# Side-chain replacements in a nanobody modelled against a DUF6894 domain-containing protein

Target, a DUF6894 domain-containing protein from the Rhizobium/Agrobacterium group: MPRYYFHVRDAEGLSVDFEGADFASDERACDEAKQAAKEMLAERILRDELLDGTMFEVFKSAGVLVAKIPLMSVMRFKLSISQRFDGRE

Starting binder, a 118-residue nanobody (VHH): EVQLVESGGGLVQPGGSLRLSCAASGFTFSNAYMSWVRQAPGKGLEWIGRISPGGETDYNPSLQSLVTISRDNSKNTLYLQMNSLRAEDTATYYCARHYRYVIAVAYWGQGTTVTVSS

Modelled complex:
């Protein structure tokens, strides 16, 4: 199975995954990264921690970029611009 | 706040055994993936193994015959059992809390030192 590396980029820089893990496909590796992002985001919310631009960078062997997954991208929510509030900011 | 405190290190003779402990607080331990990692003097980090919330383990193939990782969720404690210790197992041993297979965001303990010497 191919080996995938889950590096993490934030305002402080890049934290490198020195270990990696084997997954059957790019899709499976990305699904794992998305699940990890959901768990991490949920914990940050419960702790009232700042949500920044933290992003997972998924690589496979030989440094091939597979995906970039911002933590916020795993949230499901609906925003409506037409709900701009009536003069309150 | 996440806190991880390793203990159980010390001086041990070659061929001996040790059990290291990692006391965890500040997160829901029973939902966490945990790893043991070591660093020998002057060397890089070496991943020993990982344990899932449900107790499934995955080991560094070069170490798997020598180590056993377990957890006691009722005590918020992670364990590393090491057997047949050799001089090359001298290192600082760290426990780490991370999310699924993503160790790059791990929270780390301060480590406990194991010295294998006659």
């Amino acid at each position: 199975m191919p080996r995938y590396y889950f590096h993490v980029r934030d305002a402080e820089g890049l934290s490198v995954d020195f270990e990696g893990a084997d997954f059957a496909s790019d899709e499976r590796a990305c699904d794992e990264a998305k699940q990890a992002a959901k768990e991490m985001l949920a914990e940050r919310i419960l702790r009232d921690e700042l949500l920044d631009g933290t992003m997972f960078e998924v690589f496979k062997s030989a440094g091939v970029l597979v995906a970039k997954i911002p933590l916020m991208s795993v949230m499901r929510f609906k925003l409506s611009i037409s709900q701009r509030f009536d003069g309150r900011e | 706040e996440v806190q991880l405190v390793e203990s159980g290190g010390g001086l041990v003779q070659p061929g001996g055994s040790l059990r290291l402990s990692c006391a965890a607080s500040g997160f829901t331990f029973s939902n966490a993936y945990m790893s043991w990692v070591r660093q020998a003097p002057g060397k890089g980090l070496e991943w020993i193994g990982r344990i899932s919330p449900g107790g499934e383990t995955d080991y560094n193939p070069s170490l798997q015959s020598l180590v056993t990782i377990s957890r006691d969720n009722s005590k918020n404690t992670l364990y590393l059992q090491m057997n047949s210790l050799r001089a090359e197992d001298t290192a600082t041993y760290y426990c780490a809390r991370h999310y699924r297979y993503v160790i790059a965001v791990a929270y780390w303990g301060q480590g406990t030192t194991v010295t294998v010497s006659s």

The target site combined an acid-rich helical surface (Glu32, Gln35, Ala36, Glu39, Met40, Glu43, Arg47) with strand residues (Phe6, His7, Val8, Phe56) and loop residues (Ser15 to Glu19, Ala21, Phe23). The binder met it mainly through CDR3, with framework side chains gathered around target Phe18.

All structures were generated computationally, and their effects on binding were predicted rather than measured. Each trial altered the parent, the best design up to that point, and was compared with it. Numbering is sequential along each chain and follows no antibody scheme.

## Trial 1. Ile103Leu

Ile103Leu was predicted to be neutral for binding, and the parent was retained. Both isomers rested against target Phe18 from this CDR3 position, suggesting that the exact branching of the hydrophobic side chain mattered little.

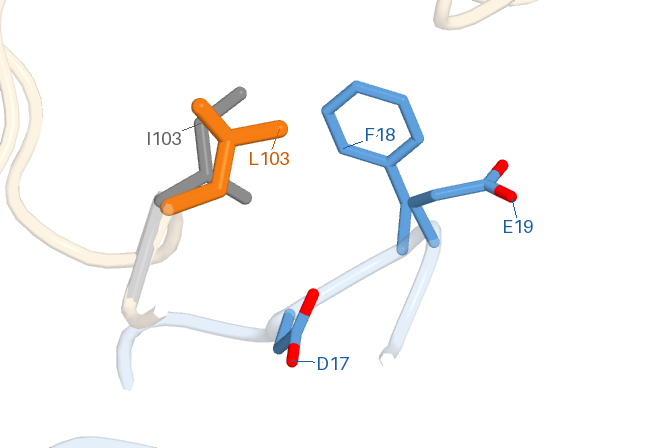
Ile103Leu near target Asp17, Phe18 and Glu19, with the old side chain in gray, the new in orange and target residues in blue. Dashes in these pictures mark polar contacts in a single prediction; the text counts only contacts that most of the models share.

## Trial 2. Val105Ala

For Val105Ala, the predicted outcome was a gain of affinity, and the replacement was carried forward. This CDR3 valine had contacted target Val8 and Met40, whereas alanine kept substantial contact only with Met40. Binder Ile103 also loosened from target Phe18. Reduced contact does not itself explain a gain, although a smaller side chain may have let the loop settle more easily.

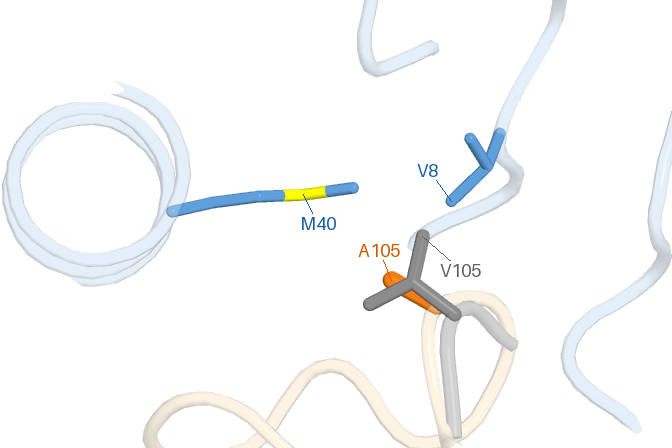
Val105Ala beside target Val8 and Met40.

## Trial 3. Arg100Gly

Arg100Gly was expected to weaken binding and was not kept. The CDR3 arginine had formed salt bridges with target Glu32 and Glu39 while lying along Gln35 and Ala36. Glycine only grazed target Ala36 and Glu39, so the cost probably came from losing both charge pairing and packing.

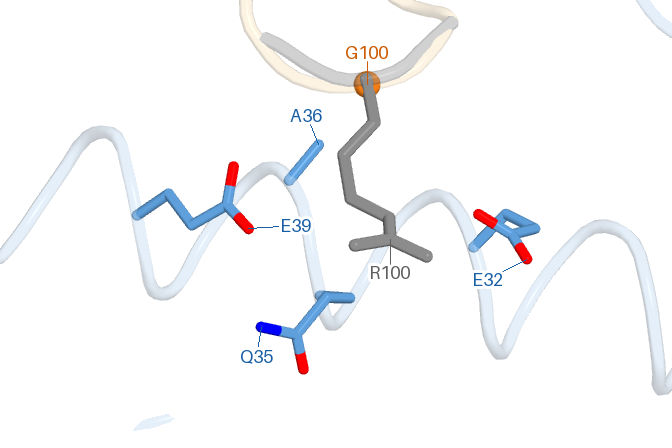
Arg100Gly with target Glu32, Gln35, Ala36 and Glu39.

## Trial 4. Arg100Glu and Ile103Val

Arg100Glu with Ile103Val was predicted to be strongly destabilizing for binding, and both were discarded. The variant could not be placed reliably on the target. A carboxylate facing target Glu32 and Glu39 would plausibly be repelled, while binder Ile103 had only brushed target Asp17 and Phe18. The two effects were not separated, however.

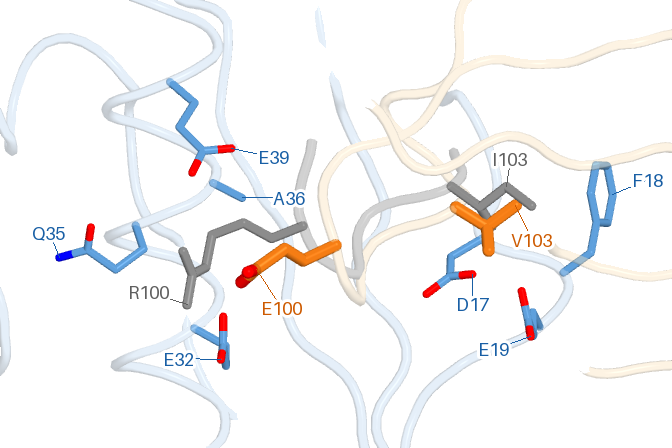
Arg100Glu and Ile103Val with target residues including Phe18, Glu32 and Glu39.

## Trial 5. Tyr33Trp

Tyr33Trp gave a predicted gain of affinity and entered the parent. The CDR1 tyrosine had made no consistent target contact, and tryptophan just reached target Glu39. The larger ring may have covered the interface edge better, but so faint a contact explains little.

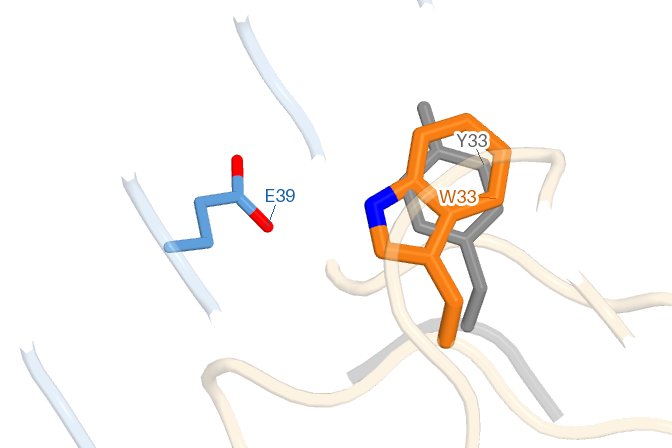
Tyr33Trp near target Glu39.

## Trial 6. Ala104Ser

Ala104Ser was expected to weaken binding, so alanine stayed. In CDR3, its methyl group had sat against target Val8, Ser15 and Asp17. Serine gained a hydrogen bond to the backbone of target Phe6 but gave up the Val8 contact. Elsewhere, binder Ile103 met target Asp17, and binder Tyr107 lost its hydrogen bond to target Arg47. The new bond may not have repaid the cost of removing a hydroxyl from water.

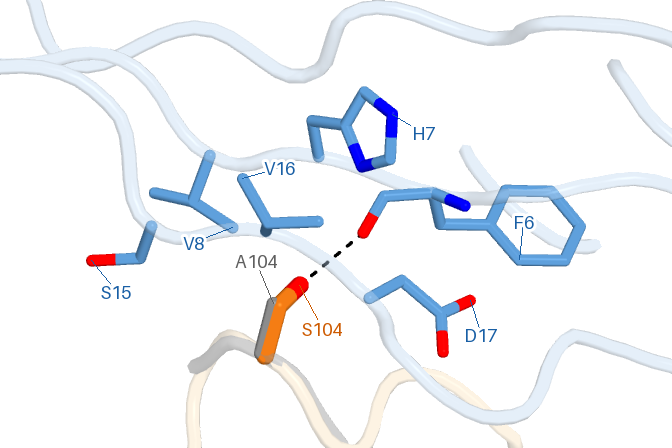
Ala104Ser among target Phe6 to Val8 and Ser15 to Asp17.

## Trial 7. Arg97Ile and Arg100Phe

Arg97Ile with Arg100Phe was computed to be strongly destabilizing for binding, and neither was kept. In the parent, these CDR3 arginines paired with the target helix, Arg97 with Glu43 and Arg100 with Glu32 and Glu39. Hydrophobic side chains cannot form such salt bridges, which may be why no dependable binding orientation emerged.

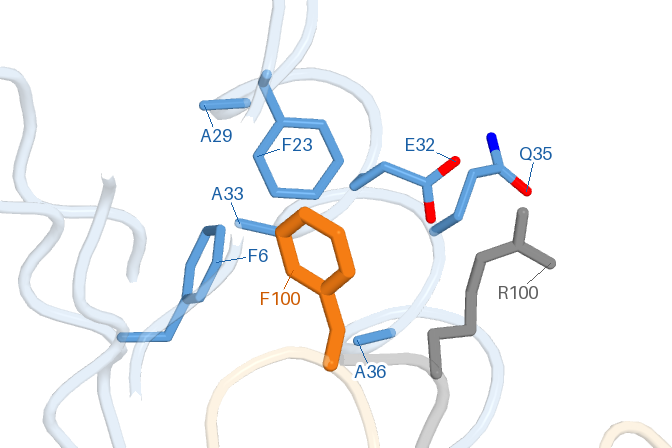
Arg100Phe, with the variant overlaid on the parent's pose, near target residues including Phe23, Glu32 and Ala36.

## Trial 8. Ser52Asp and Tyr107Trp

For Ser52Asp with Tyr107Trp, the predicted outcome was higher affinity, and both were carried forward. Position 52 in CDR2 made no persistent target contact before or after. In CDR3, position 107 exchanged a hydrogen bond to target Arg47 for a glancing contact with target Glu43. Binder Tyr101 gained packing against target Phe6, while binder Ala105 eased away from target Met40. A shift in CDR3 might account for the gain, but neither replacement could be credited alone.

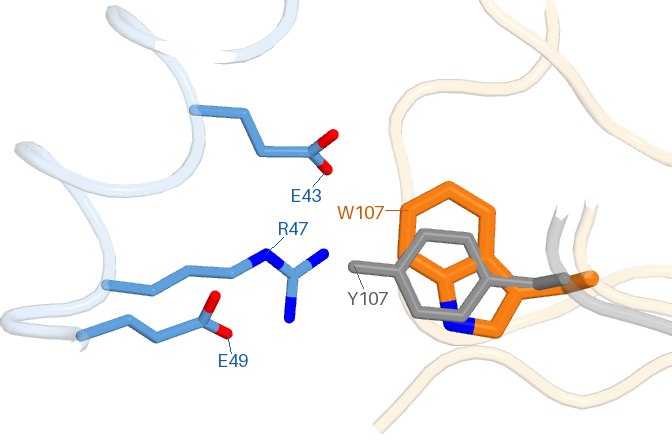
Tyr107Trp with target Glu43, Arg47 and Glu49.

## Trial 9. Tyr99Trp and Ala105Val

Tyr99Trp with Ala105Val was expected to weaken binding, and the parent stood. Tyr99 in CDR3 had lain across target Ala36, Glu39, Met40 and Glu43, hydrogen bonding to the last. Tryptophan lacked the hydroxyl and retained only the Glu39 and Met40 contacts. Valine restored packing with target Val8 and Met40, but had been less favorable than alanine in trial 2, so either replacement could have contributed.

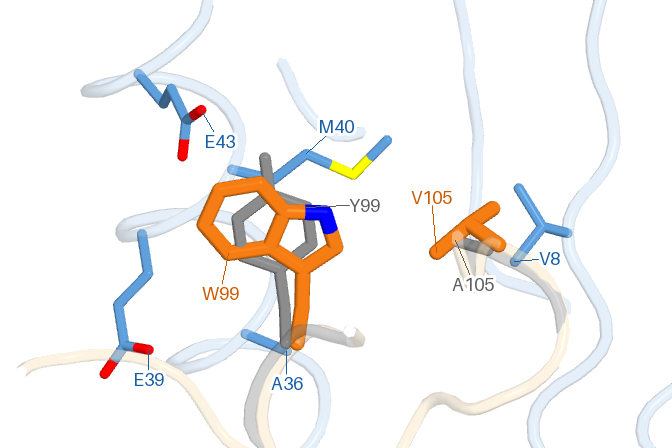
Tyr99Trp and Ala105Val with target Val8, Ala36, Glu39, Met40 and Glu43.

## Trial 10. Arg97Glu

Arg97Glu was predicted to destabilize binding severely and was discarded. The salt bridge to target Glu43 disappeared, and glutamate found no lasting partner. As a lone replacement, it suggested that positive charge at this position suited the acidic helix far better than negative charge.

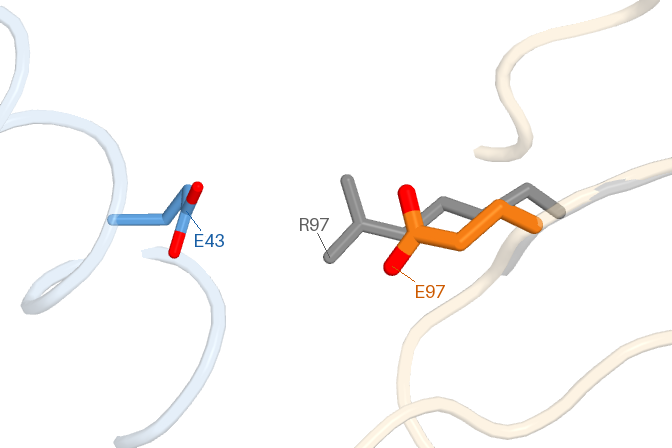
Arg97Glu near target Glu43.

## Trial 11. Tyr101Met

Tyr101Met gave a predicted loss of affinity and was not adopted. The CDR3 tyrosine had contacted target Phe6, Phe23 and Glu32. Methionine kept the latter two and added a backbone hydrogen bond to Glu32, against which binder Arg100 now also packed. These additions apparently did not compensate for losing the ring and its contact with target Phe6.

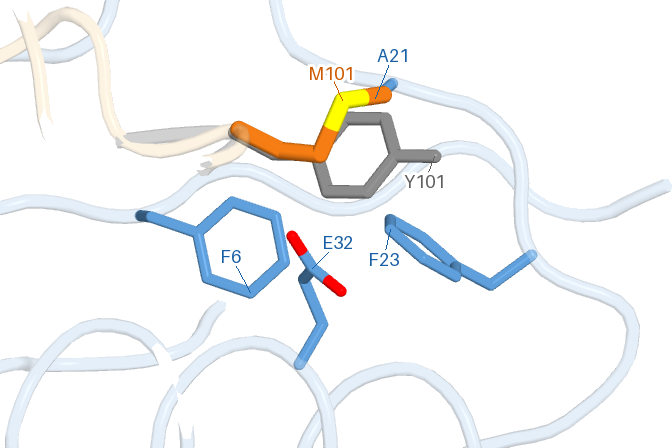
Tyr101Met with target Phe6, Ala21, Phe23 and Glu32.

## Trial 12. Gly26Gln

Gly26Gln was expected to leave binding about as it was, and glycine was retained. Both residues made the same backbone hydrogen bond from CDR1 to target Arg47. The added side chain gained no contact, consistent with an interaction that depended on the main chain.

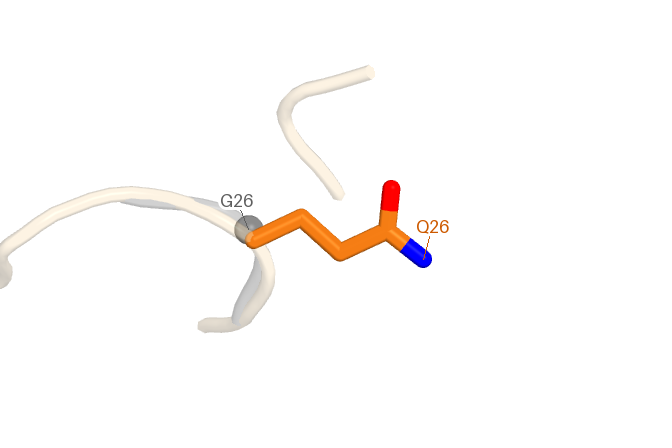
Gly26Gln, with no target residue near enough to be drawn.

## Trial 13. Phe27Ile

Phe27Ile was computed to be destabilizing for binding and was set aside. The CDR1 phenylalanine had lightly touched target Glu43 and Arg47, whereas isoleucine brushed only Glu43. Binder Ala105 regained target Met40, but binder Tyr101 lost target Phe6. These distant changes suggested that the ring helped position the binder despite making little direct contact.

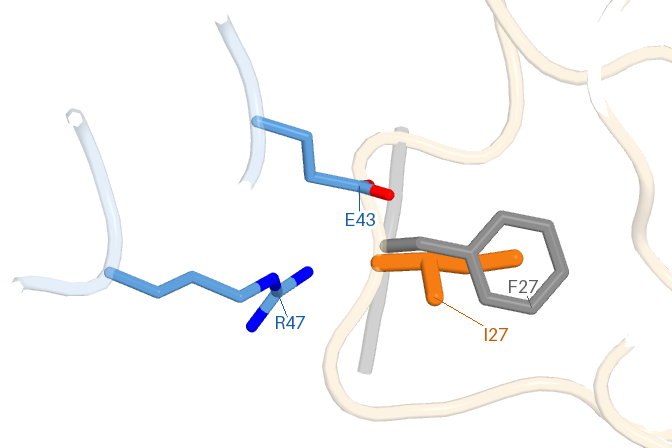
Phe27Ile near target Glu43 and Arg47.

## Trial 14. Phe27Glu and Tyr101Phe

For Phe27Glu with Tyr101Phe, the predicted outcome was a large loss of affinity, and both were dropped. Binder Glu27 brought a negative charge close to target Glu43, and the backbone bond from binder Gly26 to target Arg47 was lost. Binder Phe101 kept target Phe23 and Glu32 but contacted Ala21 in place of Phe6. Charge repulsion and altered ring packing were both plausible causes.

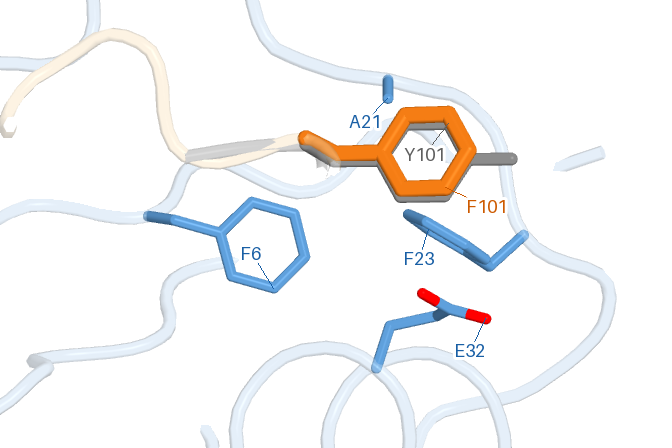
Tyr101Phe in the double variant, with target Phe6, Ala21, Phe23 and Glu32.

## Trial 15. Arg100Leu

Arg100Leu was expected to weaken binding greatly, so arginine stayed. Leucine still lay against target Gln35 and Ala36 but could not pair with Glu32 or Glu39. Binder Ala105 gained contact with target Met40, and binder Ile103 lost the packing on target Phe18 present in this parent. Hydrophobic bulk seemed a poor substitute for positive charge, in keeping with the other variants at position 100.

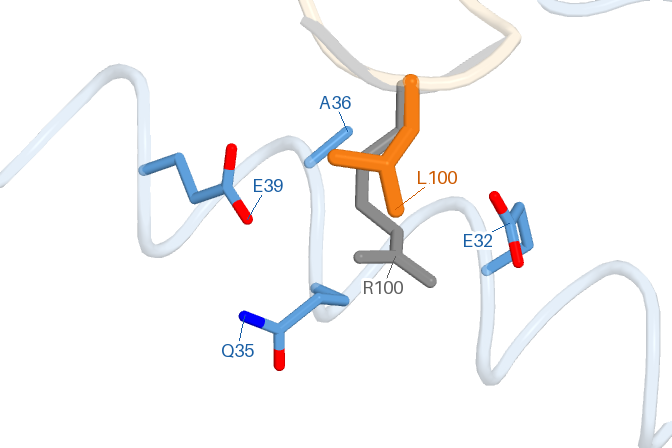
Arg100Leu with target Glu32, Gln35, Ala36 and Glu39.

## Trial 16. Tyr101Phe

Tyr101Phe alone was predicted to be destabilizing for binding and was not kept. The ring again traded target Phe6 for Ala21, so the tyrosine hydroxyl may have helped it reach or orient toward Phe6. The loss was smaller than in trial 14, implying that Phe27Glu had added a penalty there.

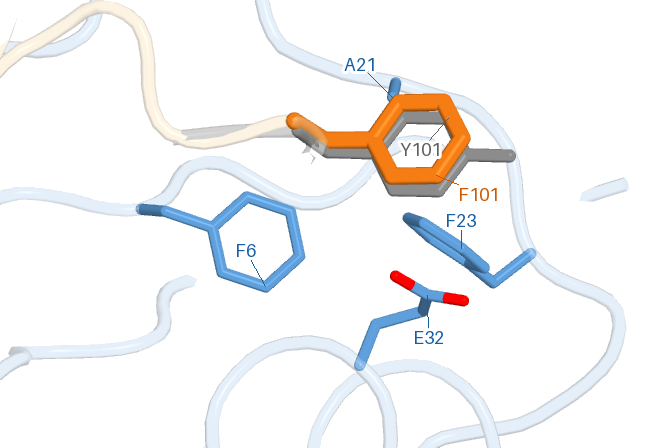
Tyr101Phe with target Phe6, Ala21, Phe23 and Glu32.

## Trial 17. Arg97Pro and Arg100Tyr

Arg97Pro with Arg100Tyr gave a large predicted loss of affinity, and the parent was retained. The modelled complex was too uncertain to assign contacts. Neither residue could reproduce the salt bridges to target Glu32, Glu39 and Glu43, and proline may also have distorted the base of CDR3.

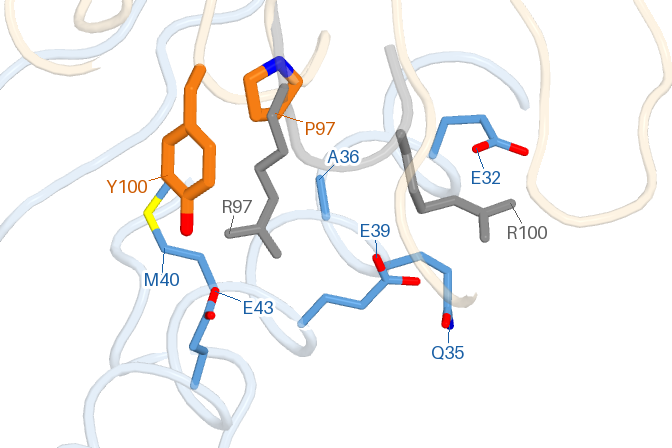
Arg97Pro and Arg100Tyr, overlaid on the parent's pose, with target residues including Glu32, Glu39 and Glu43.

## Final design and preferences of the target

The best design arose in trial 8 and carried Tyr33Trp, Ser52Asp, Val105Ala and Tyr107Trp. Its predicted binding was far better than that of the starting binder, and its interface was modelled with confidence.

Final binder: EVQLVESGGGLVQPGGSLRLSCAASGFTFSNAWMSWVRQAPGKGLEWIGRIDPGGETDYNPSLQSLVTISRDNSKNTLYLQMNSLRAEDTATYYCARHYRYVIAAAWWGQGTTVTVSS

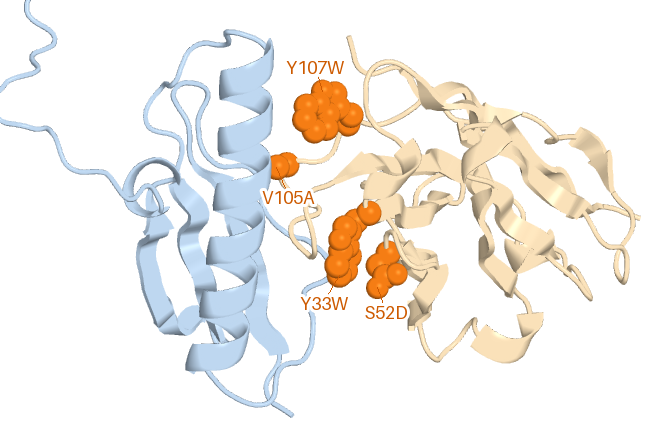
The final complex, with the target in pale blue, the binder in pale orange and side chains that differ from the start as orange spheres.

The predictions favored a CDR3 that presented positive charge to the acidic helix, with binder Arg97 facing target Glu43 and binder Arg100 bridging target Glu32 and Glu39. They also favored tyrosine at 101, reaching target Phe6 and Phe23, and, less certainly, tyrosine at 99. Hydrophobic contacts completed the interface: binder Val102 met target Phe6 and Phe56, while binder Val37, Leu45, Trp47, Ile103 and Trp108 surrounded target Phe18. Of these hydrophobic positions only 103 was varied, and leucine served about equally well there.

Elsewhere on the binder, the predictions favored alanine at 104 and 105, phenylalanine at 27, tryptophan at 33, and Asp52 with Trp107 as a pair. They argued against removing either arginine, placing acidic side chains at 27, 97 or 100, and enlarging the alanines to serine at 104 or valine at 105.